# Tuning a minibinder against an Actinoplanes sterol-binding domain

The target was a sterol-binding domain-containing protein from Actinoplanes.

Target sequence: MFTDVDPADLEPREFAELLRRTPVAELRSAMAGPHRRTVLDGIFTRMPGLLRRDRAGTLAAVIHWCVGGRPDGGADTYELVVADGVCTLSDRPRHQPRLTLSLGAMELLDLIAGRSSPVSMLVLGRMKARGDMALTVRVPSLFEIPKP

Starting binder sequence: NNLTKEEEEAIIKFFEAAFEFAKTPEAKNAEDLDEAAKKFIVKELRKFVKDGHLSKEEFDKLANDPNFDLLFEYQLELLGLYYQIKARLAAEQ

This is the structural model for those sequences.
Amino acid sequence: MFTDVDPADLEPREFAELLRRTPVAELRSAMAGPHRRTVLDGIFTRMPGLLRRDRAGTLAAVIHWCVGGRPDGGADTYELVVADGVCTLSDRPRHQPRLTLSLGAMELLDLIAGRSSPVSMLVLGRMKARGDMALTVRVPSLFEIPKP
Amino acid sequence: NNLTKEEEEAIIKFFEAAFEFAKTPEAKNAEDLDEAAKKFIVKELRKFVKDGHLSKEEFDKLANDPNFDLLFEYQLELLGLYYQIKARLAAEQ
């Protein structure tokens, strides 16, 4: 069962493969329940390690990822801070973001699984951006997301 | 950028069409979002070719790239231009 898995216990490619093998209905049910937090925390704990340092250059930015799909209509916000070629995850949102990216939980899982590219999600409005639009177009190239 | 008014309008219309397509059941229920996006983009870029905003040779390179890397890079360039245009228009109000 997907709900027995802590993403932090898997290598990124192993987790992506698990997502691709898990029925969508099972993923949707899990993300609507208490396992959601474990999955989100696991994903965002690893996201700093996905930063492409050669693409980050001298970028200094606070990026918020707002993940919707909660039963109450709210979102969980994760703050990534990029500076000096390093990305760190904050323990809670602390700063005004230069860019806020909003997407649903299922869209986030599709990104992590490599089923959809960030480009497609931005072009088709499945992921929405608010703030620094020049930074928005850099996001797909800043993070190394596994491809199938 | 050195875009003509007509080119700017074409870019705006492209993304307005993309956001409207995204609301359709076809797009919402797509099993492969990248495939749906590729089909939509290719369809709309034919309009750019017809209107002289993209050469037939460049369109063929984009549409026939087997991995669609060139097509997606081109779309990122268009998206960047779209955001610049929208920011400029908002500042002019």

Every structure and shift in binding described here came from prediction, not measurement.

## 1. A18L

In the binder's first helix, A18 rested against the target's V123. With A18L, predicted binding improved over the starting design, and the replacement was kept. The leucine met target L124 instead, while binder A27 lost a backbone hydrogen bond to target R126. Burying a larger nonpolar side chain probably outweighed that loss.

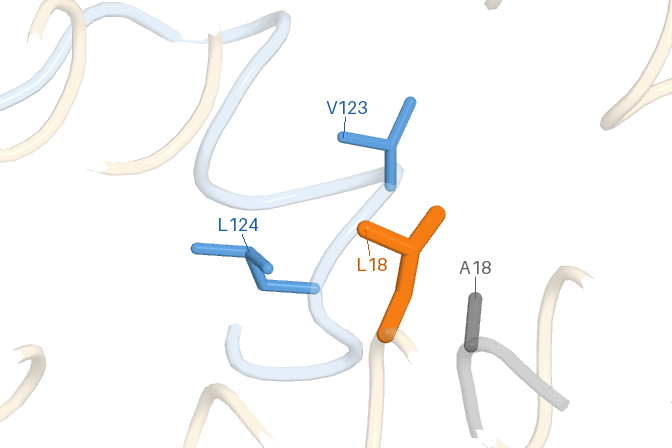
A18L beside target V123 and L124, with the old side chain gray, the new one orange and target residues blue. Here and below, any dashes link polar atoms that lie close in one sampled model; the text follows the consensus of the predictions, so the two can differ.

## 2. F15N

One turn earlier, F15 leaned on target V123. Introduced into the best design so far, F15N produced a large loss in predicted binding. Asparagine made no lasting contact, and although binder L76 picked up target L122, that apparently could not replace the ring's hydrophobic cover.

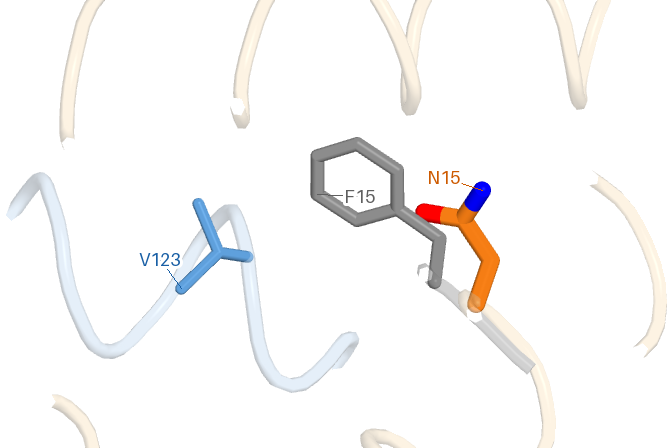
F15N beside target V123.

## 3. L18I

The recently added L18 lay against target L124. Swapping it for its isomer, L18I, pushed modelled binding sharply downward. Isoleucine still reached L124, and binder Y83 gained target A129, but binder F15 lost target V123 and binder L33 lost target R115 and S116. Branching next to the backbone may have shifted how the helix sat.

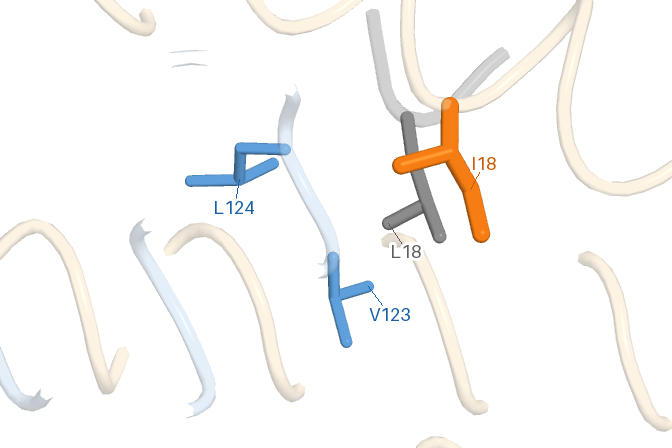
L18I with target V123 and L124.

## 4. D32Q

The binder's loop residue D32 only grazed target R115 and K147. Carrying D32Q, the modelled complex appeared about as stable as the best design so far, so D32 stayed. Glutamine brushed target G114, R115 and P148, suggesting that neither side chain contributed much.

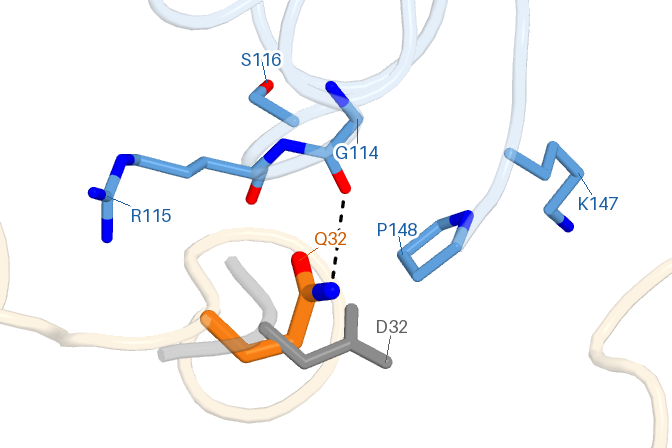
D32Q near target G114, R115, K147 and P148.

## 5. L33P

In the third helix, L33 nestled against target S116 and L124 and shared a backbone-to-backbone hydrogen bond with target R115. The L33P candidate was predicted to bind far less strongly. Proline only skimmed the surface, and binder F15, A22 and D34 lost interactions too. Proline lacks both a backbone NH and leucine's reach, either of which could explain the damage.

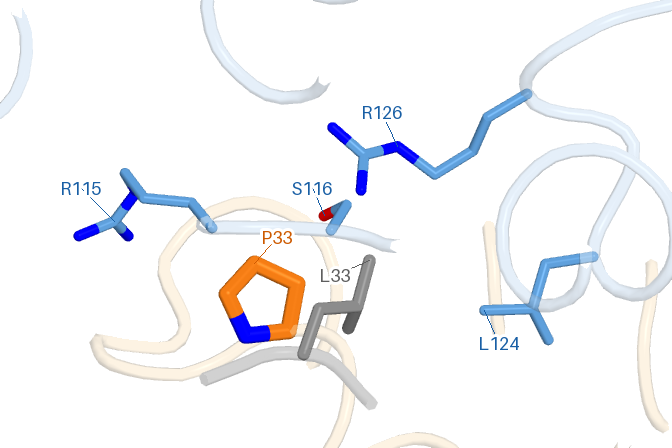
L33P with target R115, S116, L124 and R126.

## 6. F19W

Back in the first helix, F19 covered target L124 and G125. With F19W, predicted binding remained essentially level with the best design so far, and the replacement was set aside. Tryptophan kept L124 and hydrogen-bonded to the backbone of target V123 but gave up G125, perhaps an even trade.

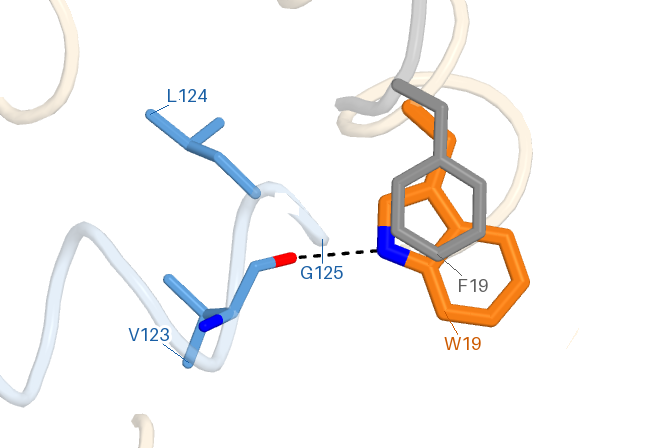
F19W beside target V123, L124 and G125.

## 7. E31D

E31, in the loop before the third helix, made only glancing contact with target R115. Introduced into the best design so far, E31D produced a gain in computed binding and was carried forward with A18L. Aspartate formed salt bridges with target R20 and R115. Since the charge was unchanged, the shorter side chain probably positioned it better.

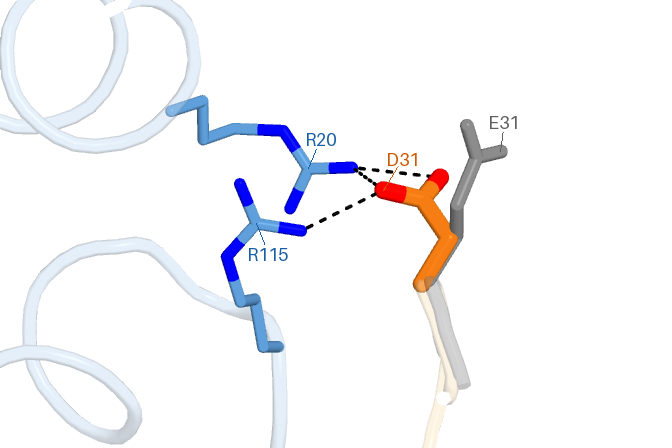
E31D with target R20 and R115.

## 8. F19R

Binder F19 still lay over target L124 and G125. F19R left predicted binding basically where it was, and phenylalanine stayed. Arginine retained G125 and, like tryptophan, hydrogen-bonded to the backbone of target V123. A long side chain with a hydrogen-bond donor could apparently make up for some lost packing here.

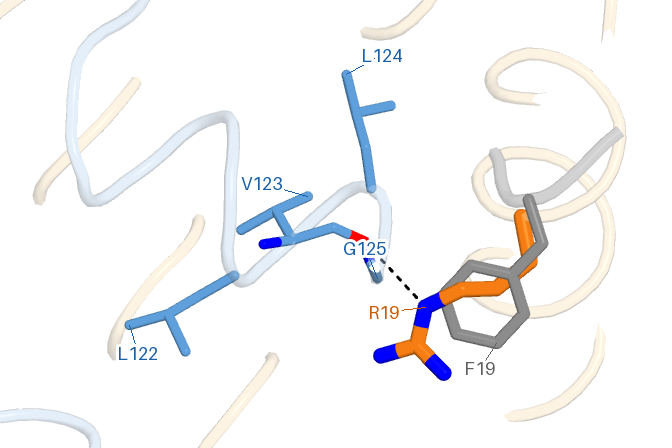
F19R alongside target L122 through G125.

## 9. F72Y

In the fifth helix, F72 pressed against target V119. Carrying F72Y, the modelled complex appeared much less stable than the best design so far. Tyrosine touched V119 too, so the contacts did not explain the drop. One possibility was that its hydroxyl was buried without a partner.

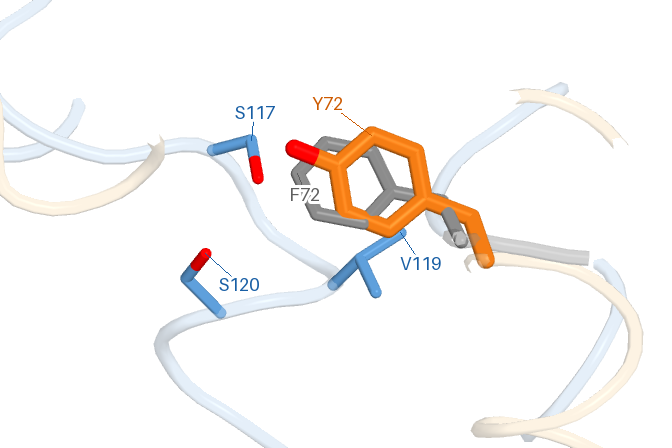
F72Y near target S117, V119 and S120.

## 10. A37G

A37, in the third helix, just reached target S120 and L124. The A37G candidate was expected to bind far more weakly. Glycine held no steady contact, and binder D34 lost its salt bridge to target K147. Removing the methyl group may have left a gap and loosened the helix that carried D34.

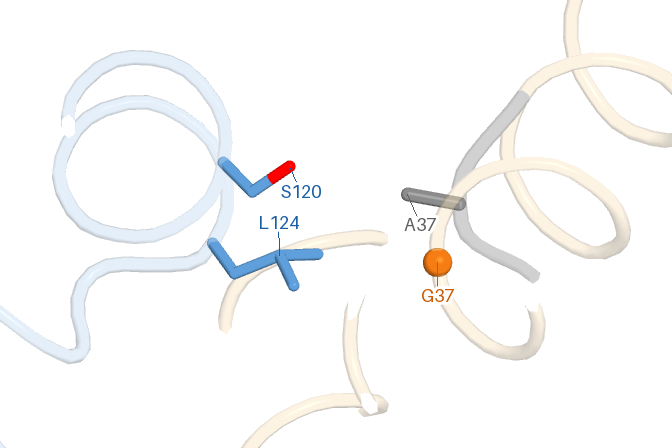
A37G beside target S120 and L124.

## 11. A22G, N67D, Y83L and Q84E

First-helix A22 touched target L124 and made a backbone hydrogen bond to target R126, while fifth-helix Y83 rested on target M133 and T136. Its neighbour Q84 and the binder's loop residue N67 had no regular partners. With A22G, N67D, Y83L and Q84E together, predicted binding improved on the best design so far, and all four were kept.

L83 preserved the tyrosine's contacts and E84 joined it on M133, while G22 only grazed its old partners and D67 stayed clear. Binder F19, L33 and A37 gained packing against target V123, S120 and L124 respectively, though L33 lost target R126 and binder L79 lost target L122. The interface may have settled into a closer fit, but no single replacement could be credited.

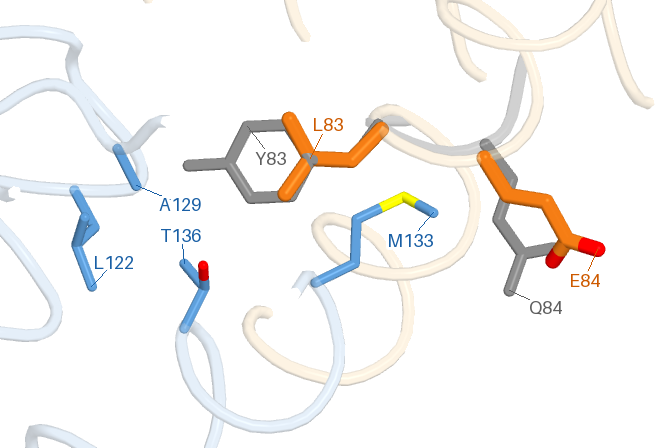
Y83L and Q84E with target L122, A129, M133 and T136.

## 12. F21R, L33S, A37I and F72Y

First-helix F21 shared target L124 with binder L33 and A37. L33 also engaged target R115, S116 and S120, and binder F72 met target V119. Introduced into the best design so far, F21R, L33S, A37I and F72Y produced a steep loss in predicted binding. The binder could not be placed reliably, leaving its contacts unknown. F72Y had already hurt alone, and polar replacements around L124 plausibly added to the cost.

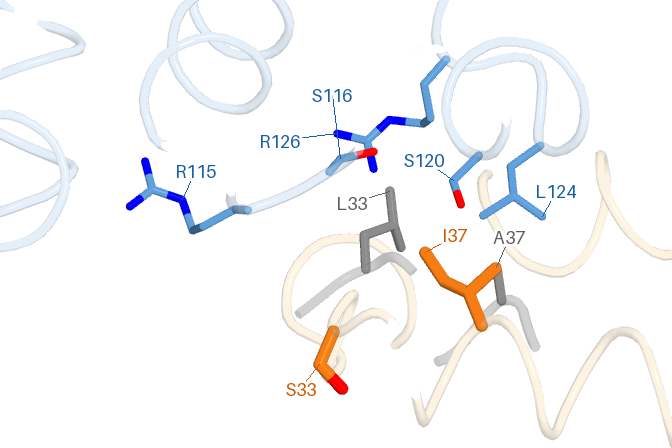
L33S and A37I laid onto the earlier design's pose, with target R115, S116, S120, L124 and R126.

## 13. K28D

In the second helix, K28 brushed target R126. Reversing its charge with K28D moved computed binding hardly at all, so lysine stayed. Aspartate formed a salt bridge with R126, and binder G22 gained a backbone hydrogen bond to the same arginine. However, D28 also sat near target E107, whose repulsion may have cancelled the benefit.

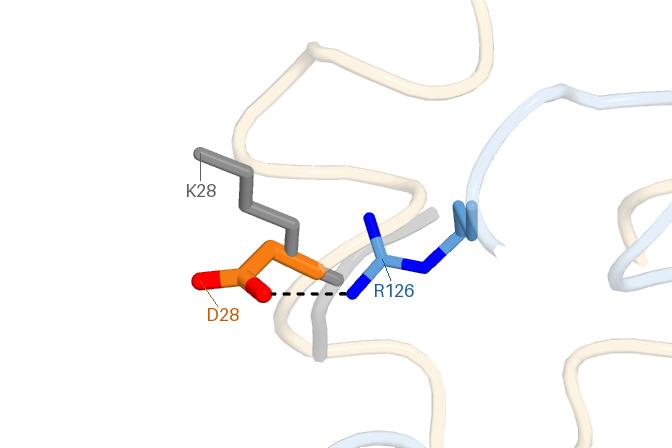
K28D beside target R126.

## 14. L18K, K28E, D31E and D32R

Binder L18 now contacted both V123 and L124 on the target. The other positions made only light contact: K28 with target R126, D31 by this stage with target R20 and R115, and D32 with R115. Carrying L18K, K28E, D31E and D32R, the modelled complex appeared far less stable than the best design so far. No dependable arrangement emerged. Putting lysine's charge against a hydrophobic patch was a likely contributor, although it was never tested alone.

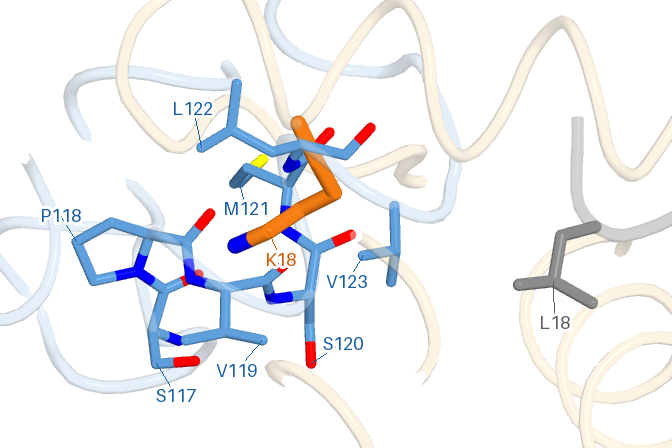
L18K laid onto the earlier design's pose, alongside target S117 through V123.

## 15. F21N, A30G, A37V and Q75K

Binder F21 and A37 sat against target L124, loop residue A30 skimmed target R115, and fifth-helix Q75 just reached target V123. The candidate with F21N, A30G, A37V and Q75K was predicted to bind much less strongly. Its position on the target was too uncertain to read contacts from. Losing the ring at 21 or crowding position 37 could have spoiled the fit around L124, but the effects could not be separated.

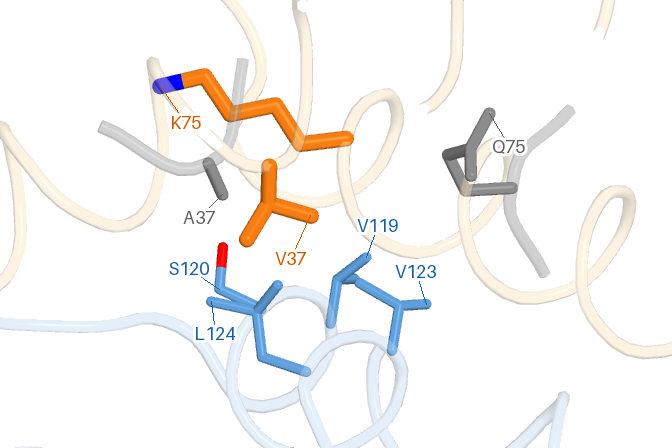
A37V and Q75K laid onto the earlier design's pose, with target V119, S120, V123 and L124.

## 16. F21V

This candidate changed only binder F21, whose ring lay on target L124. With F21V, predicted binding deteriorated sharply relative to the best design so far. Valine made no sustained contact, and binder D34 lost its salt bridge to target K147, although binder A27 gained a backbone hydrogen bond to target R126. Valine was hydrophobic but presumably too short to reach L124.

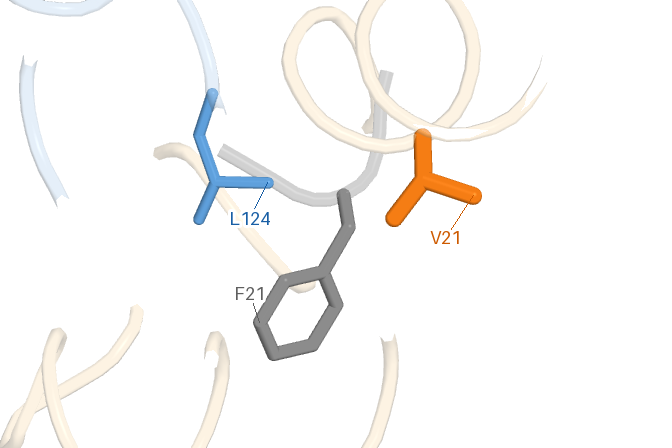
F21V beside target L124.

## What this target wants from a binder

The best design overall was candidate 11, which carried A18L, A22G, E31D, N67D, Y83L and Q84E. It was predicted to bind far better than the starting design, with a confidently modelled interface.

Final binder sequence: NNLTKEEEEAIIKFFEALFEFGKTPEAKNADDLDEAAKKFIVKELRKFVKDGHLSKEEFDKLANDPDFDLLFEYQLELLGLYLEIKARLAAEQ

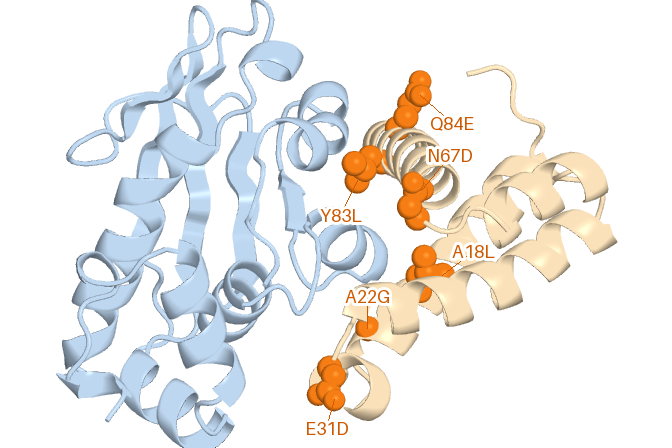
The final complex, with the target pale blue, the binder pale orange and side chains that differ from the start as orange spheres.

The predictions favored close hydrophobic cover over target V123 and L124, supplied by phenylalanines at binder positions 15 and 21, leucines at 18 and 33, and a small alanine at 37. Position 19 was more forgiving, accepting tryptophan or arginine. The fifth helix extended this cover, with F72 on target V119, L76 on target V119, V137 and P140, and L83 on target M133 and T136, helped by binder E84 on M133.

Among polar contacts, the favored design kept the backbone hydrogen bond between binder L33 and target R115. It also kept binder D34, never itself varied, which hydrogen-bonded to target S117 and S120 and paired with target K147. Aspartate was preferred to glutamate at binder position 31, although its salt bridges did not persist, while single charge changes at 28 and 32 made little difference.

The predictions argued against shrinking the binder's rings at 15 or 21, isoleucine at 18, proline at 33, glycine at 37 and tyrosine at 72. Shape seemed to matter as much as hydrophobicity, since moving one methyl group or adding one hydroxyl was enough to cause a large predicted loss.